Minibinder variants against a Pseudomonadota endonuclease

The surface this binder covers is an exposed beta strand, with neighbouring loops and the end of a helix, on a DNA/RNA non-specific endonuclease from Pseudomonadota. The 65-residue minibinder lays its third strand alongside the target's.

Target sequence: MNDLGKGTATNPSSRLEAQAMANCRKVHAGHFLAKNLGGSGGVGHVFPQTPGINMGRYRAFEMHIAKEIDDHGSGKVDILFNYPNANSKMPNAIFYTYEVGGKRVTQRFENPNPCNKT

Starting binder: QELIDMKPIDVREIDGGKVLRQTLRGRGARGRVVEAHVLIEPIPDDPDDGEAPVPKRFFVEFRVL

Predicted starting complex, target first:
């Protein structure tokens, strides 16, 4: 039985998967589709997500989208994961768009690999 | 506060890099029925690599019924 109040949380296996995808133990496992939008956090459903304040803003944006859709009664979400080369399994940026009531908003979230030297 | 309470979307069901289309229904956290039309686009495979694709784009249309 699924959790009818939410999607599903990440688990130890999916967190290890995210680390392998990034070749980096510092990454978090991020939902491809937010848990509060019904997304799974299991193996195959996560991307390597950089920790930090910009990803806190990512979650706040997801919470805002859920509220906008709930208030209006419908909406669209369009999430584009940008990969810097053919060998990468870690997106370096996410372009996150929502459309509710004719209003369309896009935000870009940087997702640098924390194991890369600057 | 969560918008919807639906079964998880399984991105591993992307067959051979094809676009996945799925319609899901569930109850949101506030008890209303929510319908979600999900479209997932994988990155095209490198056939010489043999690795499973990663998703490039998620598109979801939500309707609160």
């Amino acid at each position: 039985m699924n959790d009818l109040g939410k999607g599903t949380a990440t688990n130890p296996s999916s967190r290890l998967e995210a680390q392998a995808m990034a070749n980096c133990r510092k990454v978090h496992a991020g939902h491809f589709l937010a848990k509060n939008l019904g997304g799974s956090g299991g193996v195959g459903h996560v991307f390597p997500q950089t920790p930090g304040i910009n990803m806190g803003r990512y979650r706040a944006f997801e919470m805002h989208i859920a509220k906008e859709i709930d208030d209006h009664g419908s909406g669209k979400v369009d999430i584009l994961f940008n990969y810097p080369n053919a060998n990468s399994k870690m997106p370096n940026a996410i372009f996150y768009t929502y459309e509710v009531g004719g209003k369309r908003v896009t935000q870009r979230f940087e997702n640098p690999n924390p194991c890369n030297k600057t | 506060q969560e918008l919807i309470d639906m079964k998880p979307i399984d991105v591993r069901e992307i067959d051979g890099g094809k676009v996945l289309r799925q319609t899901l229904r569930g109850r949101g956290a506030r008890g209303r029925v929510v319908e979600a039309h999900v479209l997932i686009e994988p990155i095209p495979d490198d056939p010489d690599d043999g690795e499973a694709p990663v998703p490039k784009r998620f598109f979801v249309e939500f309707r609160v019924l």

Nothing here was measured in a lab: structures and outcomes alike are computed predictions. Each variant is made from and compared with the running best, initially the starting binder. Residues belong to the binder unless marked as the target's.

1. What happens with Val60 to Trp, in the third strand? Result: The variant is far less likely to bind, by the model. Valine rests against target Leu33 and pairs its backbone with target Val77, whereas the tryptophan variant cannot be placed reliably. The large ring probably crowds the paired strands.

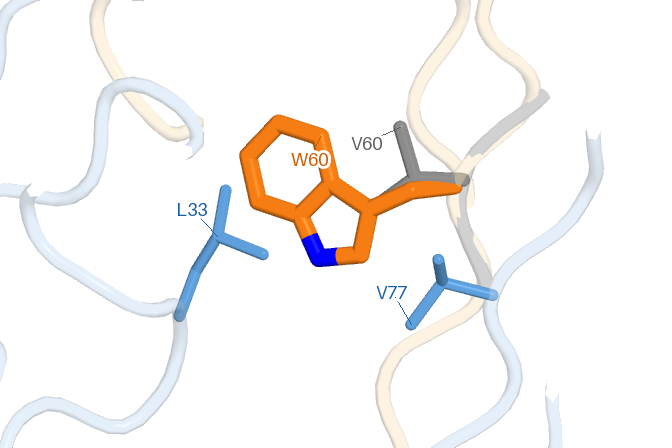
Val60 to Trp beside target Leu33 and Val77, with the old side chain gray, the new one orange and target residues blue. The close-ups each come from a single predicted structure, whose polar contacts are dashed; a bond that most other predictions lack is treated as absent in the text.

2. What comes of Ile9 to Val, in a loop, with Arg12 to Ile, in the first helix? Result: Predicted affinity is about unchanged. The binder shifts, losing position 9's backbone hydrogen bond to target His45 and position 12's salt bridge to target Glu17. Neither seems essential in this design.

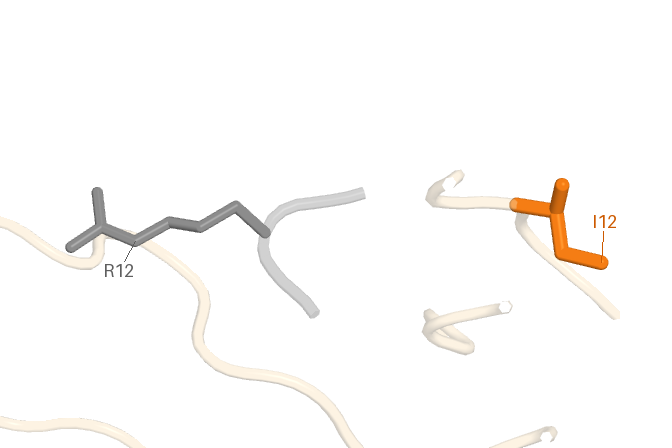
Arg12 to Ile, with the old binder overlaid on the new pose.

3. How does Phe58 to Asp fare in the third strand? Result: It is expected to reduce affinity sharply. The ring lay against target Phe32, Leu33 and Ile79, and with aspartate no dependable arrangement emerges. Burying a charge in this hydrophobic patch is probably costly.

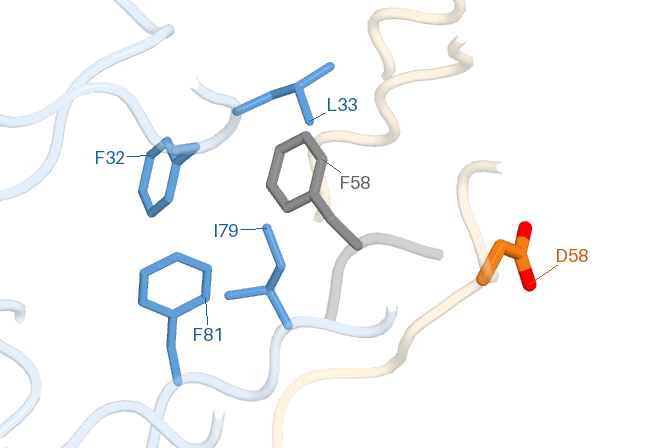
Phe58 to Asp, overlaid on the earlier pose, with target Phe32, Leu33, Ile79 and Phe81.

4. What does Glu2 to Phe do in the opening loop? Result: The modelled interaction stays about as strong. Glutamate touched target Lys6, while phenylalanine reaches target Leu37, Ala66, Ile69 and Asp70. The contacts do not explain why this wider packing brings no gain.

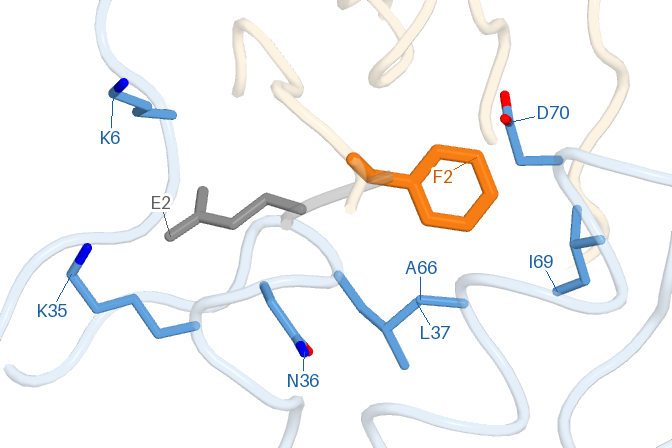
Glu2 to Phe near target Lys6, Leu37, Ala66, Ile69 and Asp70.

5. What about the loop mutations Leu3 to Lys and Ile9 to Arg? Result: Binding is about as likely, by the model. Lys3 only grazes target Lys6 and Thr8. Position 9 trades its backbone bond to target His45 for a salt bridge to target Glu17, perhaps an even exchange.

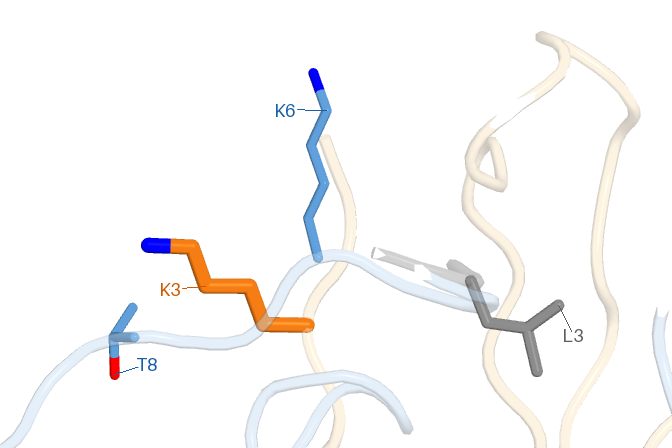
Leu3 to Lys near target Lys6 and Thr8, with the binders overlaid.

6. What follows from Asp5 to Pro, in the opening loop, with Arg12 to Asp, in the helix? Result: Expected affinity holds steady. The binder moves, and neither new residue keeps a stable contact. The salt bridge from Arg12 to target Glu17 again looks dispensable.

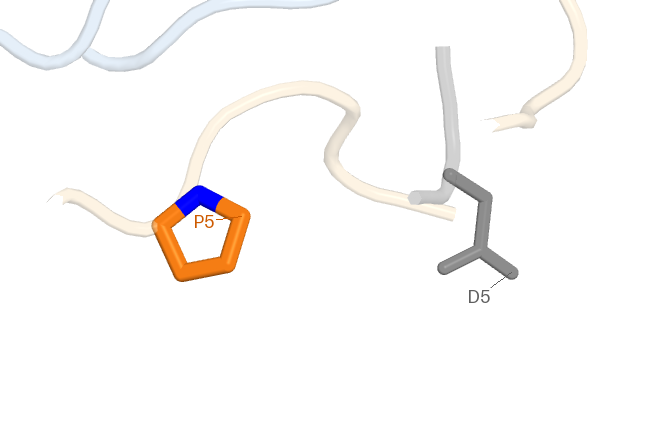
Asp5 to Pro, with the old binder overlaid on the new pose.

7. How does Gly26 to Tyr fare in the first strand? Result: It is expected to enhance affinity and becomes the running best. Glycine made no lasting contact, while tyrosine lies against target Lys6, Leu37 and Gly38. Covering these loops with a ring plausibly helps, though the binder also shifts: Arg30 gains a salt bridge to target Asp71, and Arg32 loses its bridge to target Asp70.

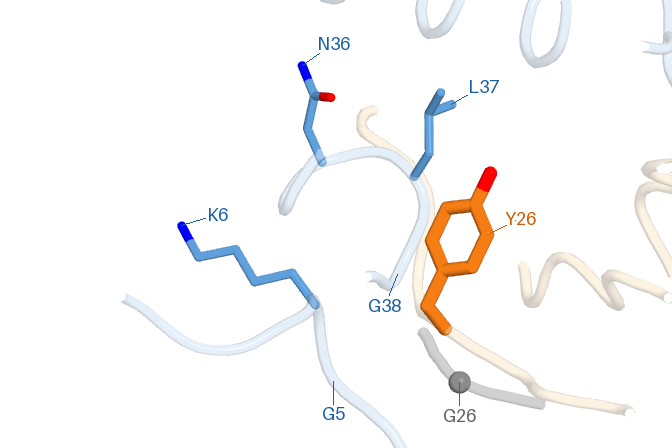
Gly26 to Tyr near target Lys6, Leu37 and Gly38, with the binders overlaid.

8. What does Gly50 to Asp do in the loop before the third strand? Result: The modelled interaction is much the same. Aspartate only brushes target Lys89, apparently too loosely for the opposite charges to matter.

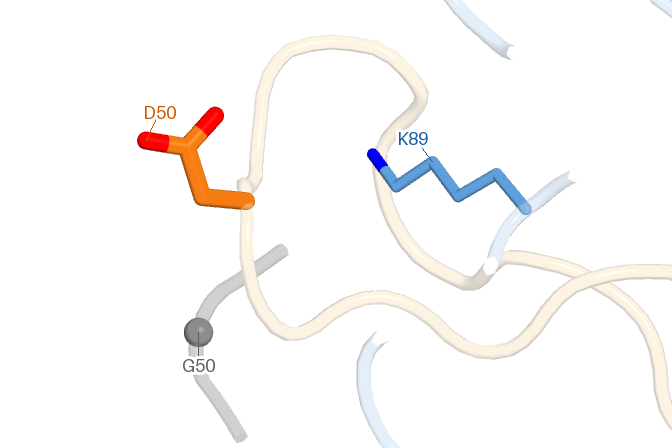
Gly50 to Asp near target Lys89, with the binders overlaid.

9. What happens with Leu3 to Phe, in the opening loop? Result: Predicted affinity hardly moves. Neither side chain settles against the target, so the ring seems to have nothing to cover.

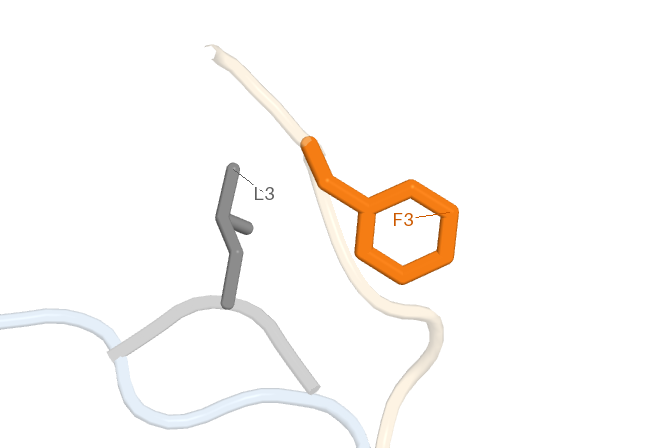
Leu3 to Phe, with the old binder overlaid on the new pose.

10. What comes of Gly28 to Asn and Phe58 to Ile, in the first and third strands? Result: The modelled interaction gets stronger, and both are carried forward. Asn28 hydrogen-bonds to target Asp70, which glycine scarcely reached, and Arg32 regains its salt bridge there. Ile58 gives up packing against target Ile79 but keeps that backbone bond and still covers target Phe32 and Phe81. Neither mutation can be credited alone.

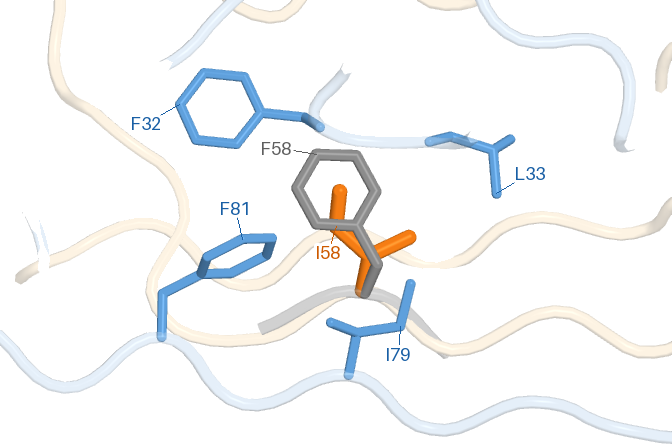
Phe58 to Ile among target Phe32, Leu33, Ile79 and Phe81.

11. What about Asp15 to Leu, in the helix, with Lys56 to Ile, in the third strand? Result: The variant is more likely to bind, by the model, and becomes the running best. Leu15 meets target Tyr83, where aspartate had no stable partner. Position 56 moves from target Leu80 to that same tyrosine, keeping its backbone bond to target Phe81. The pair may help by surrounding the ring with nonpolar groups, although the pose also shifts, bringing Met6 onto target Leu33 and His45.

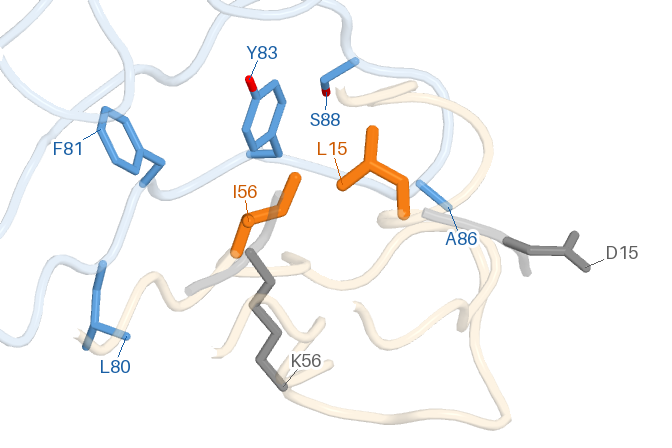
Lys56 to Ile and Asp15 to Leu near target Leu80, Phe81 and Tyr83.

12. How does Ala52 to Thr fare in the loop before the third strand? Result: It is expected to reduce affinity. Both residues merely skim target Pro84 and Asn85, but Arg12 loses the hydrogen bonds it now makes to the backbone of target Ala86, Asn87 and Ser88. The cost may therefore be indirect.

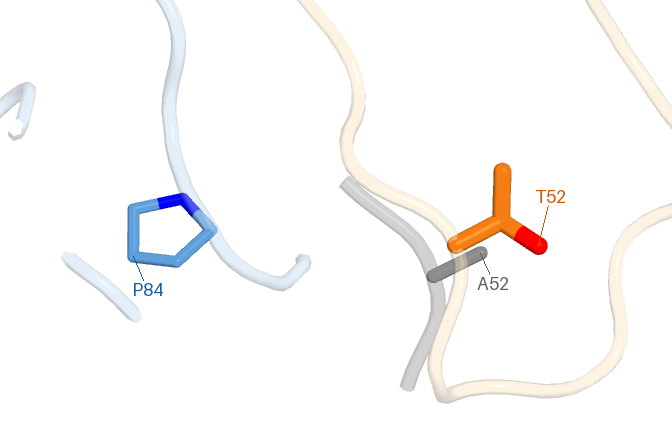
Ala52 to Thr beside target Pro84.

13. What does Leu24 to Ile do in the first strand? Result: The modelled interaction gets stronger, and the mutation is kept. Leucine hardly reached target Leu33 and Gly38, whereas isoleucine sits against that glycine, perhaps because it branches nearer the backbone. Leu3 also meets target Leu4 and Asp5 bonds to target Gly5, while Met6 and Lys7 lose backbone bonds to target His45.

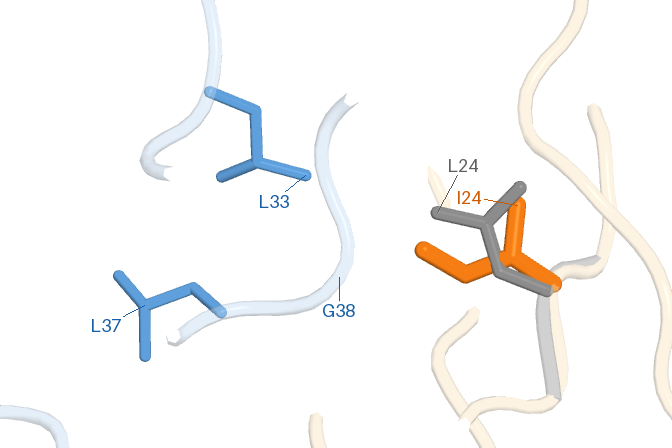
Leu24 to Ile near target Leu33, Leu37 and Gly38.

14. What follows from Leu3 to Gln, in the opening loop? Result: Binding is less likely, by the model. Leucine now rests on target Leu4 and Gly5, and glutamine keeps those contacts while adding hydrogen bonds to their backbone. These may not repay the cost of stripping water from the amide. Lysine and phenylalanine were tolerated earlier, when Leu3 had no settled contact.

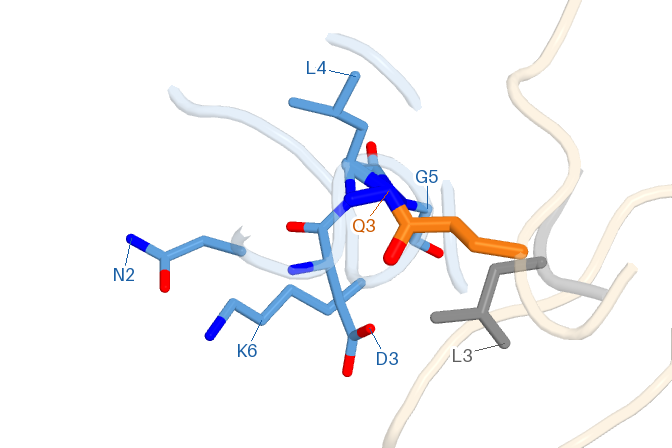
Leu3 to Gln near target Leu4, Gly5 and Lys6.

15. What happens with Asp5 to Ile, in the opening loop, and Val54 to Phe, in the third strand? Result: The modelled interaction gets weaker. Position 5 loses its packing against target Leu4 and its hydrogen bond to target Gly5, contacts it lacked when proline was tolerated. Phe54 keeps valine's contacts and adds target Asn85, but Pro53 leaves target Pro84. Either mutation could be responsible.

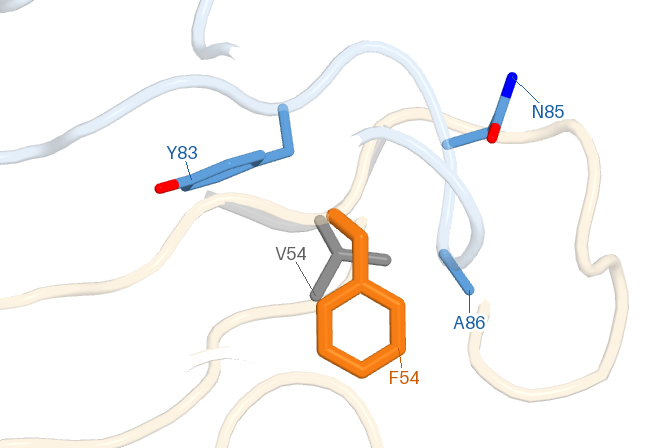
Val54 to Phe near target Tyr83, Asn85 and Ala86.

16. What comes of Glu51 to Ala, in a loop, with Val60 to Met, in the third strand? Result: The pair is expected to reduce affinity. Position 51 stays at the fringe of the interface. Met60 keeps its backbone pairing and touches target Leu33, but loses valine's packing against target Val77. Together with the tryptophan variant, this suggests a preference for a compact residue, though methionine is not tested alone.

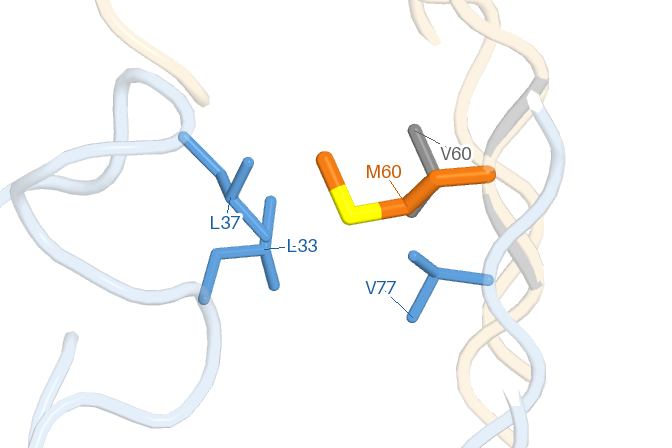
Val60 to Met near target Leu33, Leu37 and Val77.

17. How does Phe62 to His fare in the third strand? Result: Predicted affinity is about level, and phenylalanine stays. Histidine still fits against target Leu37, Ile69 and Val77 and adds a hydrogen bond to that leucine's backbone. This may offset the packing lost at neighbouring Val60 and Glu61.

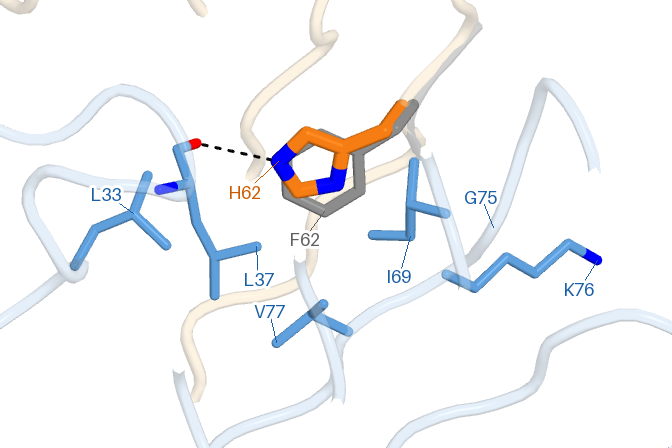
Phe62 to His among target Leu37, Ile69, Gly75 and Val77.

18. What does Ile9 to Thr do in the loop before the helix? Result: The modelled interaction gets much weaker. Isoleucine now lies against target Phe32 and pairs its backbone with target Gly44. Threonine bonds to target Glu17 instead, and Asp5 and Met6 lose contacts too. Ile9 seems to anchor this loop, a role it probably lacked in the earlier pose that accepted valine and arginine.

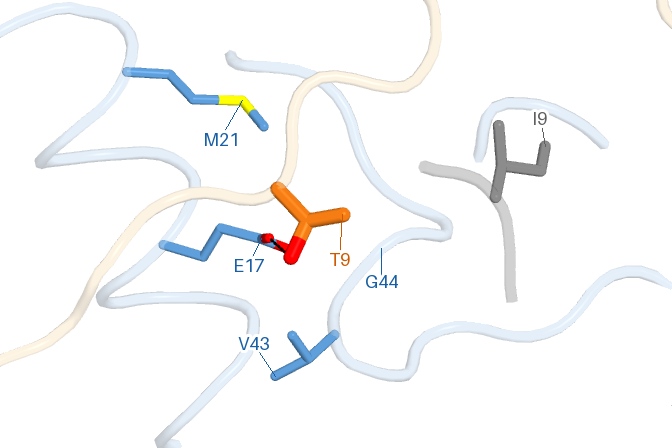
Ile9 to Thr near target Glu17, Met21, Val43 and Gly44, with the binders overlaid.

19. What about Glu51 to Lys, in a loop, with Glu61 to Arg, in the third strand? Result: The variant is less likely to bind, by the model. Position 51 remains peripheral and position 61 still touches target Lys76, so the contacts explain little. Repulsion between Arg61 and that lysine is possible, but the two charge reversals cannot be separated.

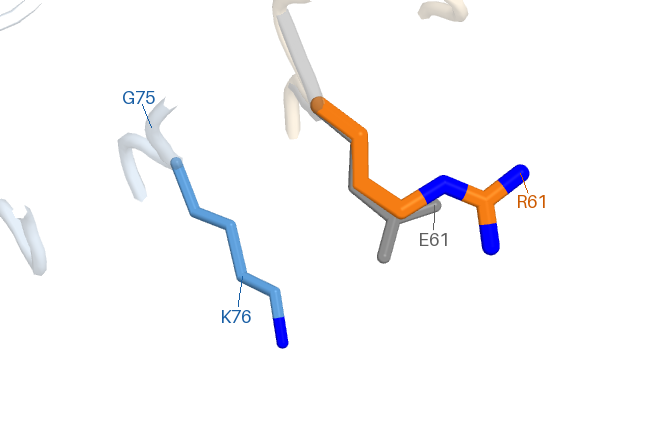
Glu61 to Arg beside target Gly75 and Lys76.

The overall best is variant 13, which carries Asp15 to Leu, Leu24 to Ile, Gly26 to Tyr, Gly28 to Asn, Lys56 to Ile and Phe58 to Ile. By the model, it is far more likely to bind than the starting binder, and its interface is confidently predicted.

Final binder: QELIDMKPIDVREILGGKVLRQTIRYRNARGRVVEAHVLIEPIPDDPDDGEAPVPIRIFVEFRVL

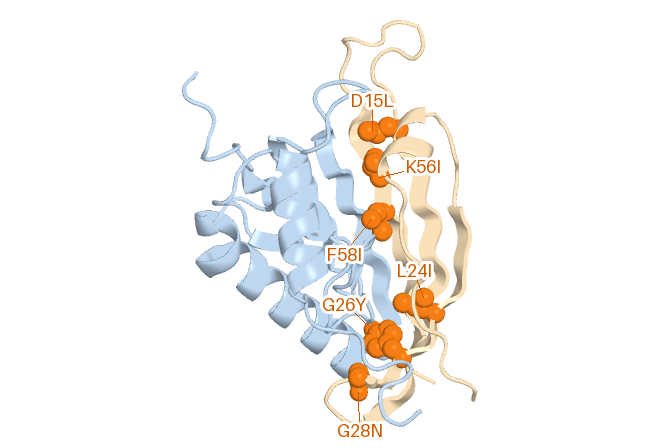
The final complex, with the target pale blue, the binder pale orange and side chains that differ from the start as orange spheres.

What does this target want from a binder? The predictions favor a strand whose positions 54, 56, 58, 60, 62 and 64 pair with the target's backbone from Tyr83 to Gly73. Along it, they favor a hydrophobic residue at 58 against target Phe32 and Phe81, a compact valine at 60, and either phenylalanine or histidine at 62.

Around that strand, they favor Tyr26 and Ile24 over the target's Gly38 loop, Ile9 against target Phe32, and Leu3 and probably Asp5 beside target Leu4 and Gly5. Nonpolar residues at 15 and 56 are supported as a pair around target Tyr83. Target Asp70 takes polar partners in Asn28, Arg30 and Arg32, though none is tested alone.

The predictions argue against aspartate at 58, bulk at 60, threonine at 52 and, in the final pose, polar replacements at 3 and 9 or reversing the charges at 51 and 61 together. Extra contacts alone do not ensure better predicted affinity, so each mutation is best judged by what it disturbs as well as what it adds.